Biochemist: How does an antibody grip a site where positive charges sit beside greasy side chains and exposed backbone? The target is an acetyl-CoA carboxylase zinc finger domain-containing protein from Bacillota.

Target sequence: MKEKQLSLFKLLKFNKNPDKEIPENIHLEKNQLWCPYCSNIVVFVRDKRLGVKKCPICSITINDYWVKKVNHLV

Starting Fv: VH: QVQLVQSGAEVKKPGASVKVSCKASGYNFLDSYMEWVRQAPRQGLEWMGEIFPLYDVVRLNQKFKDRVTMTRDTSTSTVYMELSSLRSEDTAVYYCARDDDELGMGYWGQGTLVTVSS VL: DIVMTQTPLSLSVTPGQPASISCRSSQSLLNRNGYTPLYWYLHKPGQPPQLLIYEVSNRFSGVPDRFSGSGSGTDFTLKISRVEAEDVGVYYCMQARQIPDTFGGGTKVEIK

Predicted starting complex, target first:
């Protein structure tokens, strides 16, 4: 029961709920960011469709509020 | 110098599969998209999909979603496109192309002719 | 899918004369970042396609300045100010605004 509910919740989270902070044990290299929607370290790269840097996994852009907030970008 | 070298021409029967390779050199293979585009005889260009090699993330034209698989081998800087359940209308030249991350598909492979005939 | 419509289907041009190719999209290509992912490719006989123009009006490296792109929203134009023999081939516009990326039907340019 719980594992099936978690799977459905992860599917909904994958579409809705960003991380609000980076886990304490994560160390980012110079060219890395935390993607709050993938919950993973990613290299954001420019995309021809968007014209801005994005997470290649989920397509969230570097201009997203939570991407900026969790990575302390101004 | 950016170079994309594709595998050779193939002749297949309907219902078979084909796997086309595209070996990359002269740039950072891992953090550039690789695109696949085909052209059937007397037809225009058709986008099939793309792969981001670093994360093995694939986005496909839904027209091909159930029949196409894109993979990569990071140790040889090679991407693969496999098309299954071949039909005569899949006869085309298949191209890989590097998505230059500011400029679109600036560098193309030489093309691979796939012929599907009875 | 975004439909890309090119006109004319073919052009027969006297060398040194201008050529103009129109591309219309079924919906605006302008995205919320102010970017318009509209591209022009040339497919010469016996060669792979080559990128001419990215984001409406920017020439790709090595593309002569006789090629220019313009337009916005749904209406785009490629112009060749003086057609040369090496410009023969089929020209395609392409949108990357939304997956799947789609090409126009092509415009064949021939020398008269």
């Amino acid at each position: 029961m719980k594992e099936k509910q978690l799977s459905l919740f992860k599917l909904l989270k994958f579409n809705k709920n960003p991380d609000k902070e980076i886990p304490e044990n994560i160390h980012l290299e110079k060219n890395q960011l935390w993607c709050p929607y993938c919950s993973n370290i990613v290299v954001f790269v420019r995309d021809k469709r968007l014209g801005v840097k994005k997470c290649p996994i989920c397509s969230i852009t570097i201009n997203d509020y939570w991407v900026k907030k969790v990575n302390h970008l101004v | 110098q950016v170079q994309l070298v594709q595998s050779g021409a193939e002749v297949k029967k309907p219902g078979a599969s084909v796997k086309v390779s595209c070996k990359a050199s002269g740039y950072n293979f891992l953090d550039s998209y690789m695109e696949w585009v085909r052209q059937a005889p007397r037809q225009g260009l058709e986008w099939m999909g793309e792969i981001f090699p670093l994360y093995d993330v694939v986005r496909l034209n839904q027209k091909f979603k159930d029949r196409v698989t894109m993979t990569r081998d990071t140790s040889t800087s090679t991407v693969y496109m496999e098309l299954s359940s071949l039909r005569s209308e899949d006869t085309a030249v298949y191209y890989c192309a590097r998505d230059d991350d500011e400029l679109g598909m600036g560098y193309w492979g030489q093309g691979t002719l796939v012929t599907v005939s009875s | 899918d975004i439909v890309m419509t090119q006109t004319p289907l073919s052009l027969s041009v006297t060398p040194g004369q201008p050529a103009s190719i129109s591309c219309r999209s079924s919906q605006s290509l302008l995205n919320r970042n102010g970017y318009t992912p509209l591209y022009w490719y040339l497919h010469k006989p016996g060669q792979p396609p080559q990128l001419l123009i990215y984001e409406v009006s920017n020439r790709f490296s090595g593309v002569p300045d006789r090629f220019s792109g313009s337009g916005s929203g749904t209406d785009f134009t490629l112009k060749i100010s003086r057609v040369e023999a090496e410009d023969v081939g089929v020209y395609y516009c392409m949108q990357a605004r939304q997956i799947p990326d789609t090409f126009g039907g092509g415009t064949k340019v021939e020398i008269k």

Structural biologist: Every structure and binding outcome here comes from computer prediction rather than experiment. Numbering is sequential along each chain. HC and LC mark the antibody's heavy and light chains; other numbered residues are the target's.

Biochemist: Take HC E35Y with LC N31T.

Structural biologist: HC Glu35 forms a salt bridge with Lys48, and LC Asn31 hydrogen-bonds to the backbone of Arg49 and Leu50. Replacing both is expected to hurt. No reliable pose emerges, possibly because two polar anchors change together.

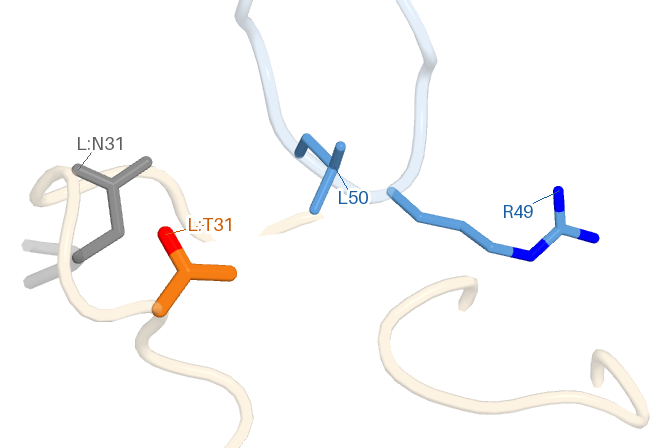
LC N31T, with the old side chain gray, the new one orange, and target Arg49 and Leu50 blue. In every panel, a dashed line is a polar contact in that particular model; a bond that most other predictions lack is treated as absent in the text.

Biochemist: What about HC L54I with LC I99F?

Structural biologist: HC Leu54 grazes Val43, while LC Ile99 rests against Arg49. This candidate is expected to hurt badly. Its placement is uncertain; the ring may be too bulky, though either change could be responsible.

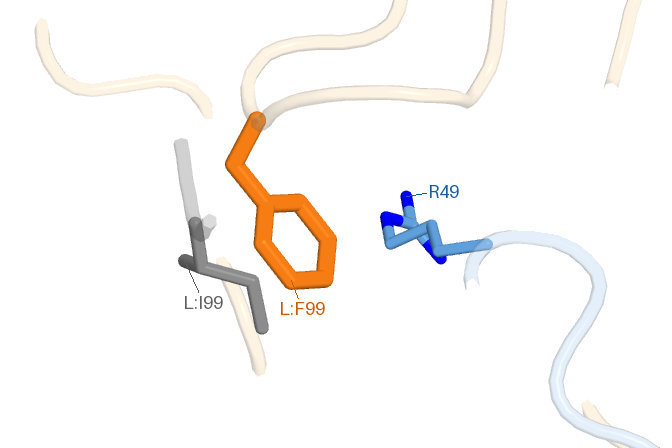
LC I99F beside target Arg49.

Biochemist: And HC R59K with LC D101R?

Structural biologist: HC Arg59 hydrogen-bonds to target Ser59 near the like-charged Lys54, and LC Asp101 bridges to Lys48 and Arg49. The pair should hurt greatly. The geometry is unresolved, but an arginine facing two positive residues probably repels them.

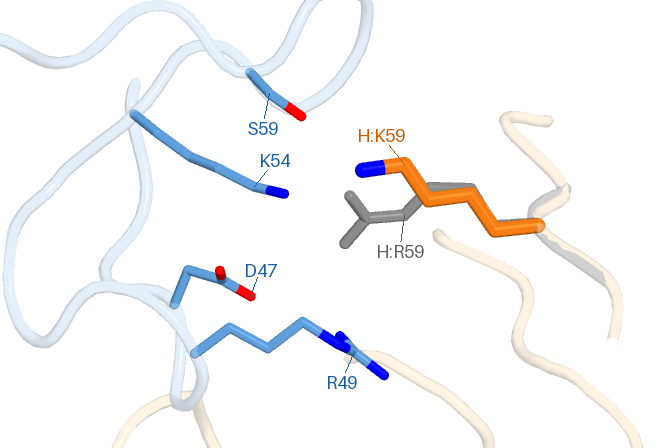
HC R59K overlaid on the earlier pose, with target Asp47, Arg49, Lys54 and Ser59.

Biochemist: How does HC E35R/Y55R/R59Y fare?

Structural biologist: Besides altering the partners of Lys48 and Ser59, it replaces HC Tyr55, which covers Val42, Pro56 and Ile57 and hydrogen-bonds to Val43's backbone. Expect it to hurt severely. No dependable arrangement appears; arginine plausibly suits neither the lysine nor the hydrophobic patch.

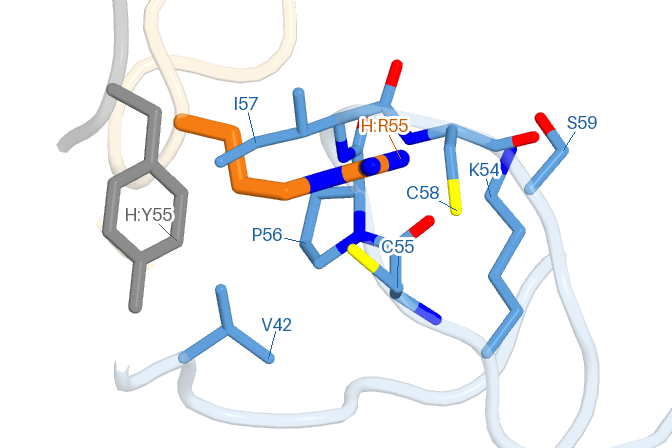
HC Y55R overlaid on the earlier pose, with target Val42, Pro56 and Ile57.

Biochemist: Consider HC D31T with LC Y35V.

Structural biologist: HC Asp31 just reaches Val45, and LC Tyr35 lies across Arg49, Leu50 and Gly51. These changes are expected to help, making this the current lead. The threonine brushes Val43 and Val45, the valine keeps only Gly51, and the pose shifts, with LC Glu55 gaining a salt bridge to Arg46. Less bulk may permit better seating, although neither change is isolated.

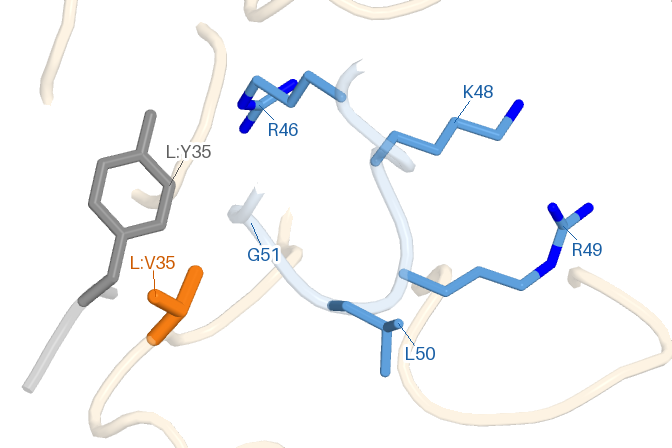
LC Y35V with target Arg46, Arg49, Leu50 and Gly51.

Biochemist: From there, HC E50S with LC N33L?

Structural biologist: HC Glu50 pairs with Arg49; LC Asn33 touches Val52 and hydrogen-bonds to Leu50's backbone. The combination is expected to hurt a great deal. Without a trustworthy pose, I can only suspect the lost salt bridge.

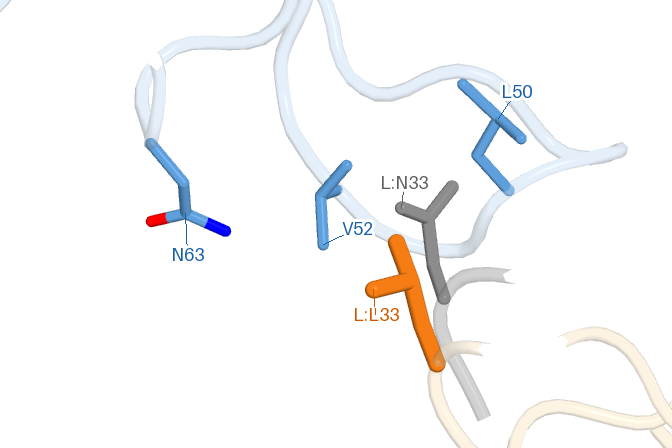
LC N33L with target Leu50, Val52 and Asn63.

Biochemist: What does LC R32L/D101Y do?

Structural biologist: LC Arg32 skims Leu50, while LC Asp101 holds Lys48 and Arg49. This should hurt sharply. The new contacts are unclear, but tyrosine cannot supply the negative charge those two residues seem to want.

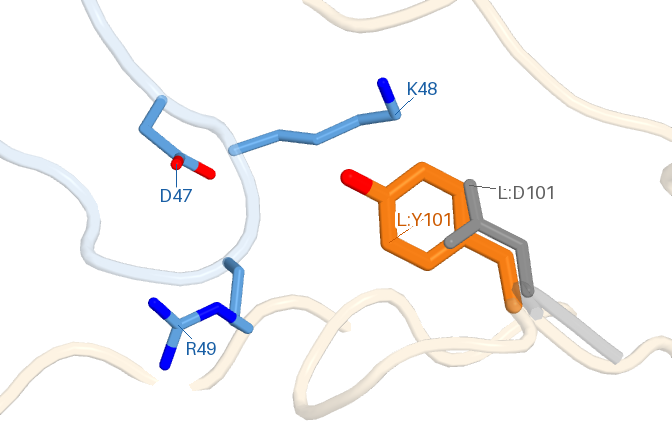
LC D101Y with target Asp47, Lys48 and Arg49.

Biochemist: And HC T31I/E102K with LC N33F?

Structural biologist: HC Thr31 brushes Val43 and Val45, HC Glu102 leans on Arg46, and LC Asn33 meets Leu50 and Val52. The expected effect is neutral, so the current lead stays. Both HC replacements keep their contacts. The phenylalanine trades a hydrogen bond for packing against Leu50, Val52, Thr61 and Asn63. LC Val35 also reaches Leu50, while HC Asp101 leaves Arg46. Gains and losses may cancel.

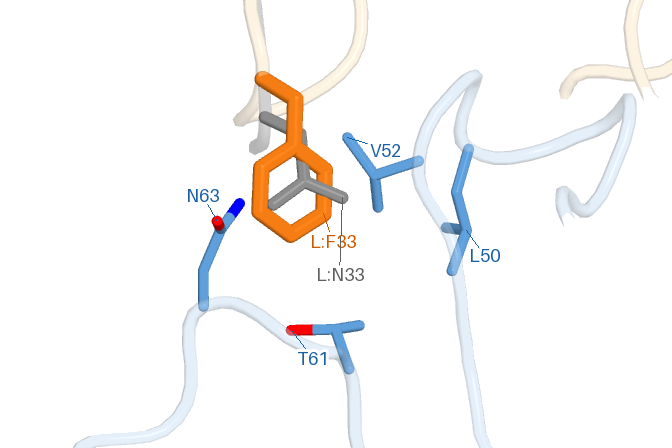
LC N33F with target Leu50, Val52, Thr61 and Asn63.

Biochemist: How about HC L103D with LC I99P?

Structural biologist: HC Leu103 has no consistent target partner, and LC Ile99 rests on Arg49. Little difference is expected, and neither change is kept. Proline preserves that packing and the new aspartate grazes Arg46. HC Arg59 loses a salt bridge to Asp47 and HC Asp101 its packing on Arg46, apparently at little net cost.

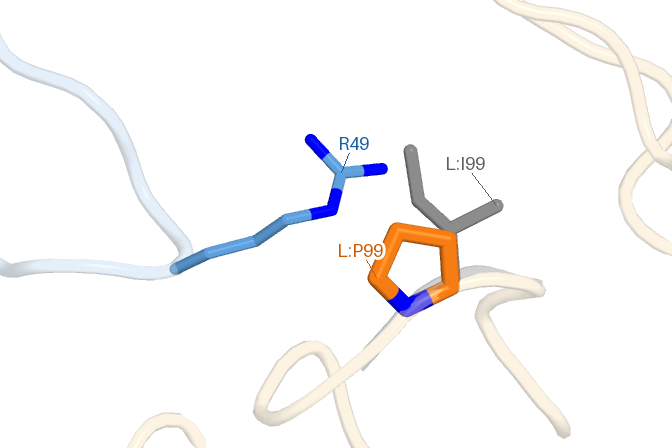
LC I99P beside target Arg49, with the old binder overlaid on the new pose.

Biochemist: What happens with HC D99T/D101G?

Structural biologist: HC Asp99 only brushes Lys48 in the current lead, and HC Asp101 lies against Arg46. This candidate is expected to help and takes over. In a shifted pose, threonine packs against Lys48, while glycine lightly touches Arg46 and Lys48. The bridges from HC Arg59 to Asp47 and LC Glu55 to Arg46 disappear, so contacts hardly explain the gain. Glycine may let the loop relax.

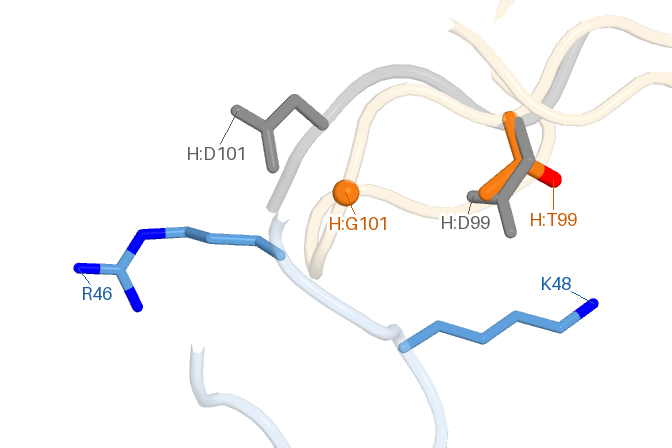
HC D99T/D101G with target Arg46 and Lys48, the old binder overlaid on the new pose.

Biochemist: Then HC E35Q with LC N31L?

Structural biologist: These again replace the partners of Lys48 and of the Arg49 and Leu50 backbone. They are expected to hurt heavily. No pose is convincing, perhaps because glutamine lacks the charge and leucine's side chain cannot hydrogen-bond.

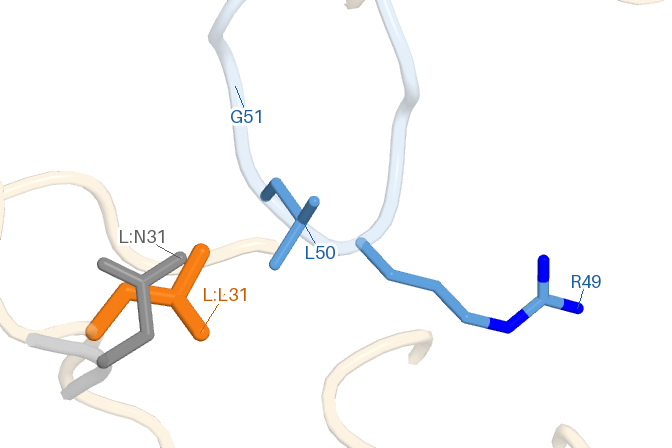
LC N31L overlaid on the earlier pose, with target Arg49, Leu50 and Gly51.

Biochemist: And HC E35P/V57L with LC R97H?

Structural biologist: HC Glu35 pairs with Lys48, HC Val57 contacts target Ile57, and LC Arg97 skims Arg49. Together the changes should hurt substantially. Leucine covers Pro56 and Ile57, and HC Glu102 gains contact with Arg46, but neither the new proline nor the histidine steadily engages the target. Extra packing seemingly cannot repay the lost bridge, and proline may also strain the backbone.

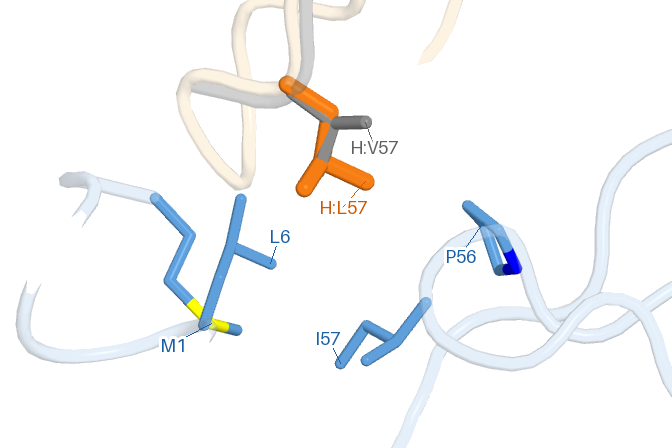
HC V57L with target Pro56 and Ile57, the old binder overlaid on the new pose.

Biochemist: What of HC Y55T with LC V35Y/D101A?

Structural biologist: HC Tyr55 covers the hydrophobic patch, LC Val35 touches Gly51, and LC Asp101 bridges to Lys48 and Arg49. This is expected to hurt badly. Placement is uncertain, but losing both aromatic cover and an acid is a likely cause.

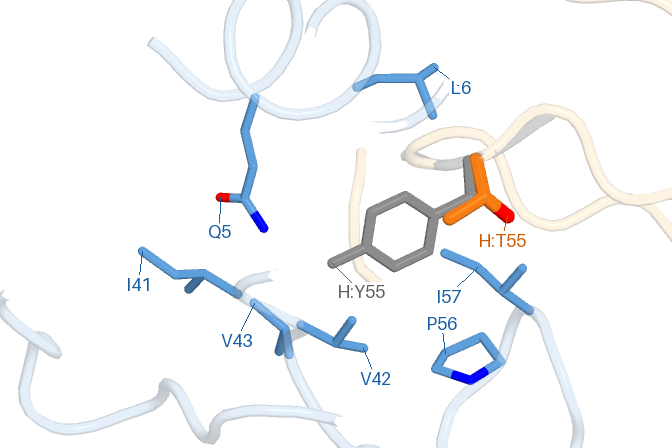
HC Y55T overlaid on the earlier pose, with target Val42, Val43, Pro56 and Ile57.

Biochemist: Consider HC T99D with LC N33H/I99A.

Structural biologist: HC Thr99 rests on Lys48, LC Asn33 meets Leu50's backbone and Val52, and LC Ile99 contacts Arg49. The trio is expected to help and becomes the current lead. The restored aspartate packs against Lys48 and forms a salt bridge with it. Histidine lies against Leu50 and Val52 without the hydrogen bond, and alanine just reaches Arg49. Arg46 gains a hydrogen bond from the HC Gly101 backbone and regains its bridge with LC Glu55. Better charge pairing probably contributes, though no single change can take the credit.

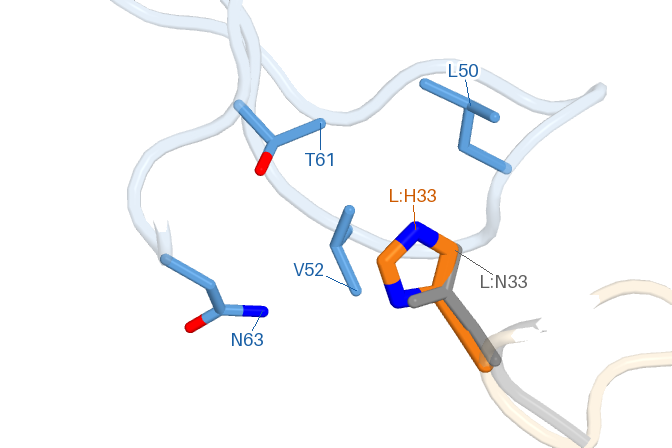
LC N33H with target Leu50 and Val52, the old binder overlaid on the new pose.

Biochemist: How does HC T31W/V57F/G101W fare?

Structural biologist: HC Thr31 sits near Val43 and Val45, HC Val57 touches Ile57, and HC Gly101 makes that backbone bond to Arg46. Expect these to hurt greatly. No clear pose remains; three large rings may crowd the interface.

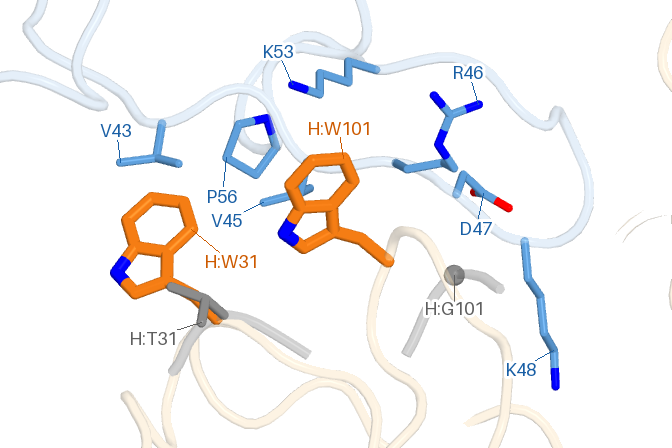
HC T31W/G101W with target Val43, Val45, Arg46 and Lys48.

Biochemist: And HC V58T/D100E?

Structural biologist: HC Val58 rests against Gln5, and HC Asp100 grazes Arg46. The pair is expected to hurt. Neither replacement holds a steady contact, and HC Gly101 loses its bond to Arg46, suggesting that even conservative changes can disturb these loops.

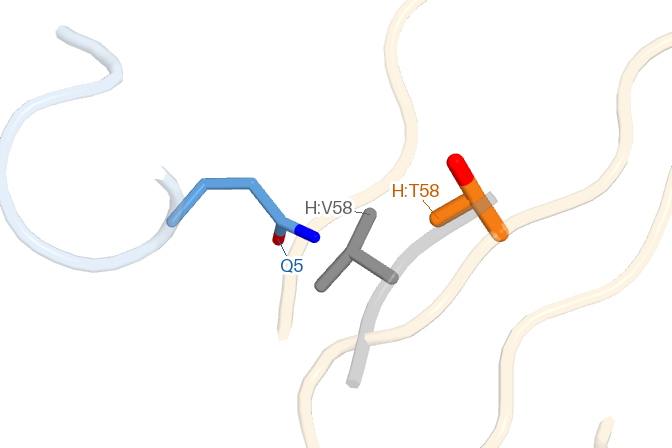
HC V58T beside target Gln5.

Biochemist: Which candidate ranks highest overall?

Structural biologist: The one differing from the start by HC D31T/D101G and LC N33H/Y35V/I99A. It is predicted to bind far better, with a confidently modelled interface.

Its sequence: VH: QVQLVQSGAEVKKPGASVKVSCKASGYNFLTSYMEWVRQAPRQGLEWMGEIFPLYDVVRLNQKFKDRVTMTRDTSTSTVYMELSSLRSEDTAVYYCARDDGELGMGYWGQGTLVTVSS VL: DIVMTQTPLSLSVTPGQPASISCRSSQSLLNRHGVTPLYWYLHKPGQPPQLLIYEVSNRFSGVPDRFSGSGSGTDFTLKISRVEAEDVGVYYCMQARQAPDTFGGGTKVEIK

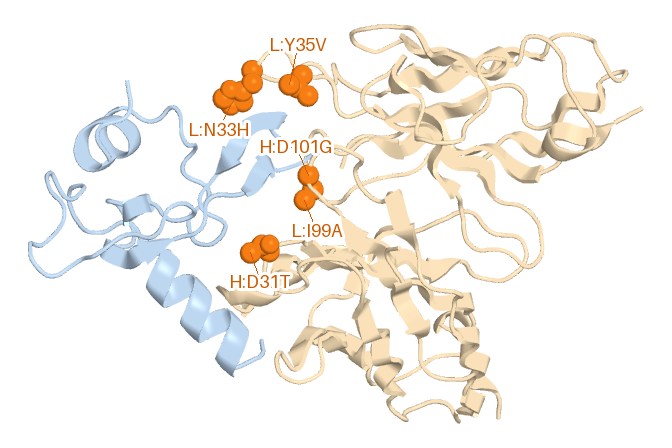
The whole complex, with the target pale blue, the binder pale orange, and side chains differing from the start as orange spheres.

Biochemist: So what does this target want?

Structural biologist: The predictions favor acids around Lys48 and Arg49, supplied by HC Glu35, HC Glu50, HC Asp99 and LC Asp101, with LC Glu55 facing Arg46. Aromatic HC Phe52 and HC Tyr55, supported by aliphatic HC Leu54 and HC Val57, cover the hydrophobic patch, while the amide of LC Asn31 holds exposed backbone. The preferred design has small residues at HC 101, LC 35 and LC 99, and a ring is tolerated at LC 33.

They argue against removing the acids at HC 35, HC 50 or LC 101, replacing HC Tyr55 or LC Asn31, or adding several bulky rings at once. Because every candidate combines changes, each of these preferences remains an inference.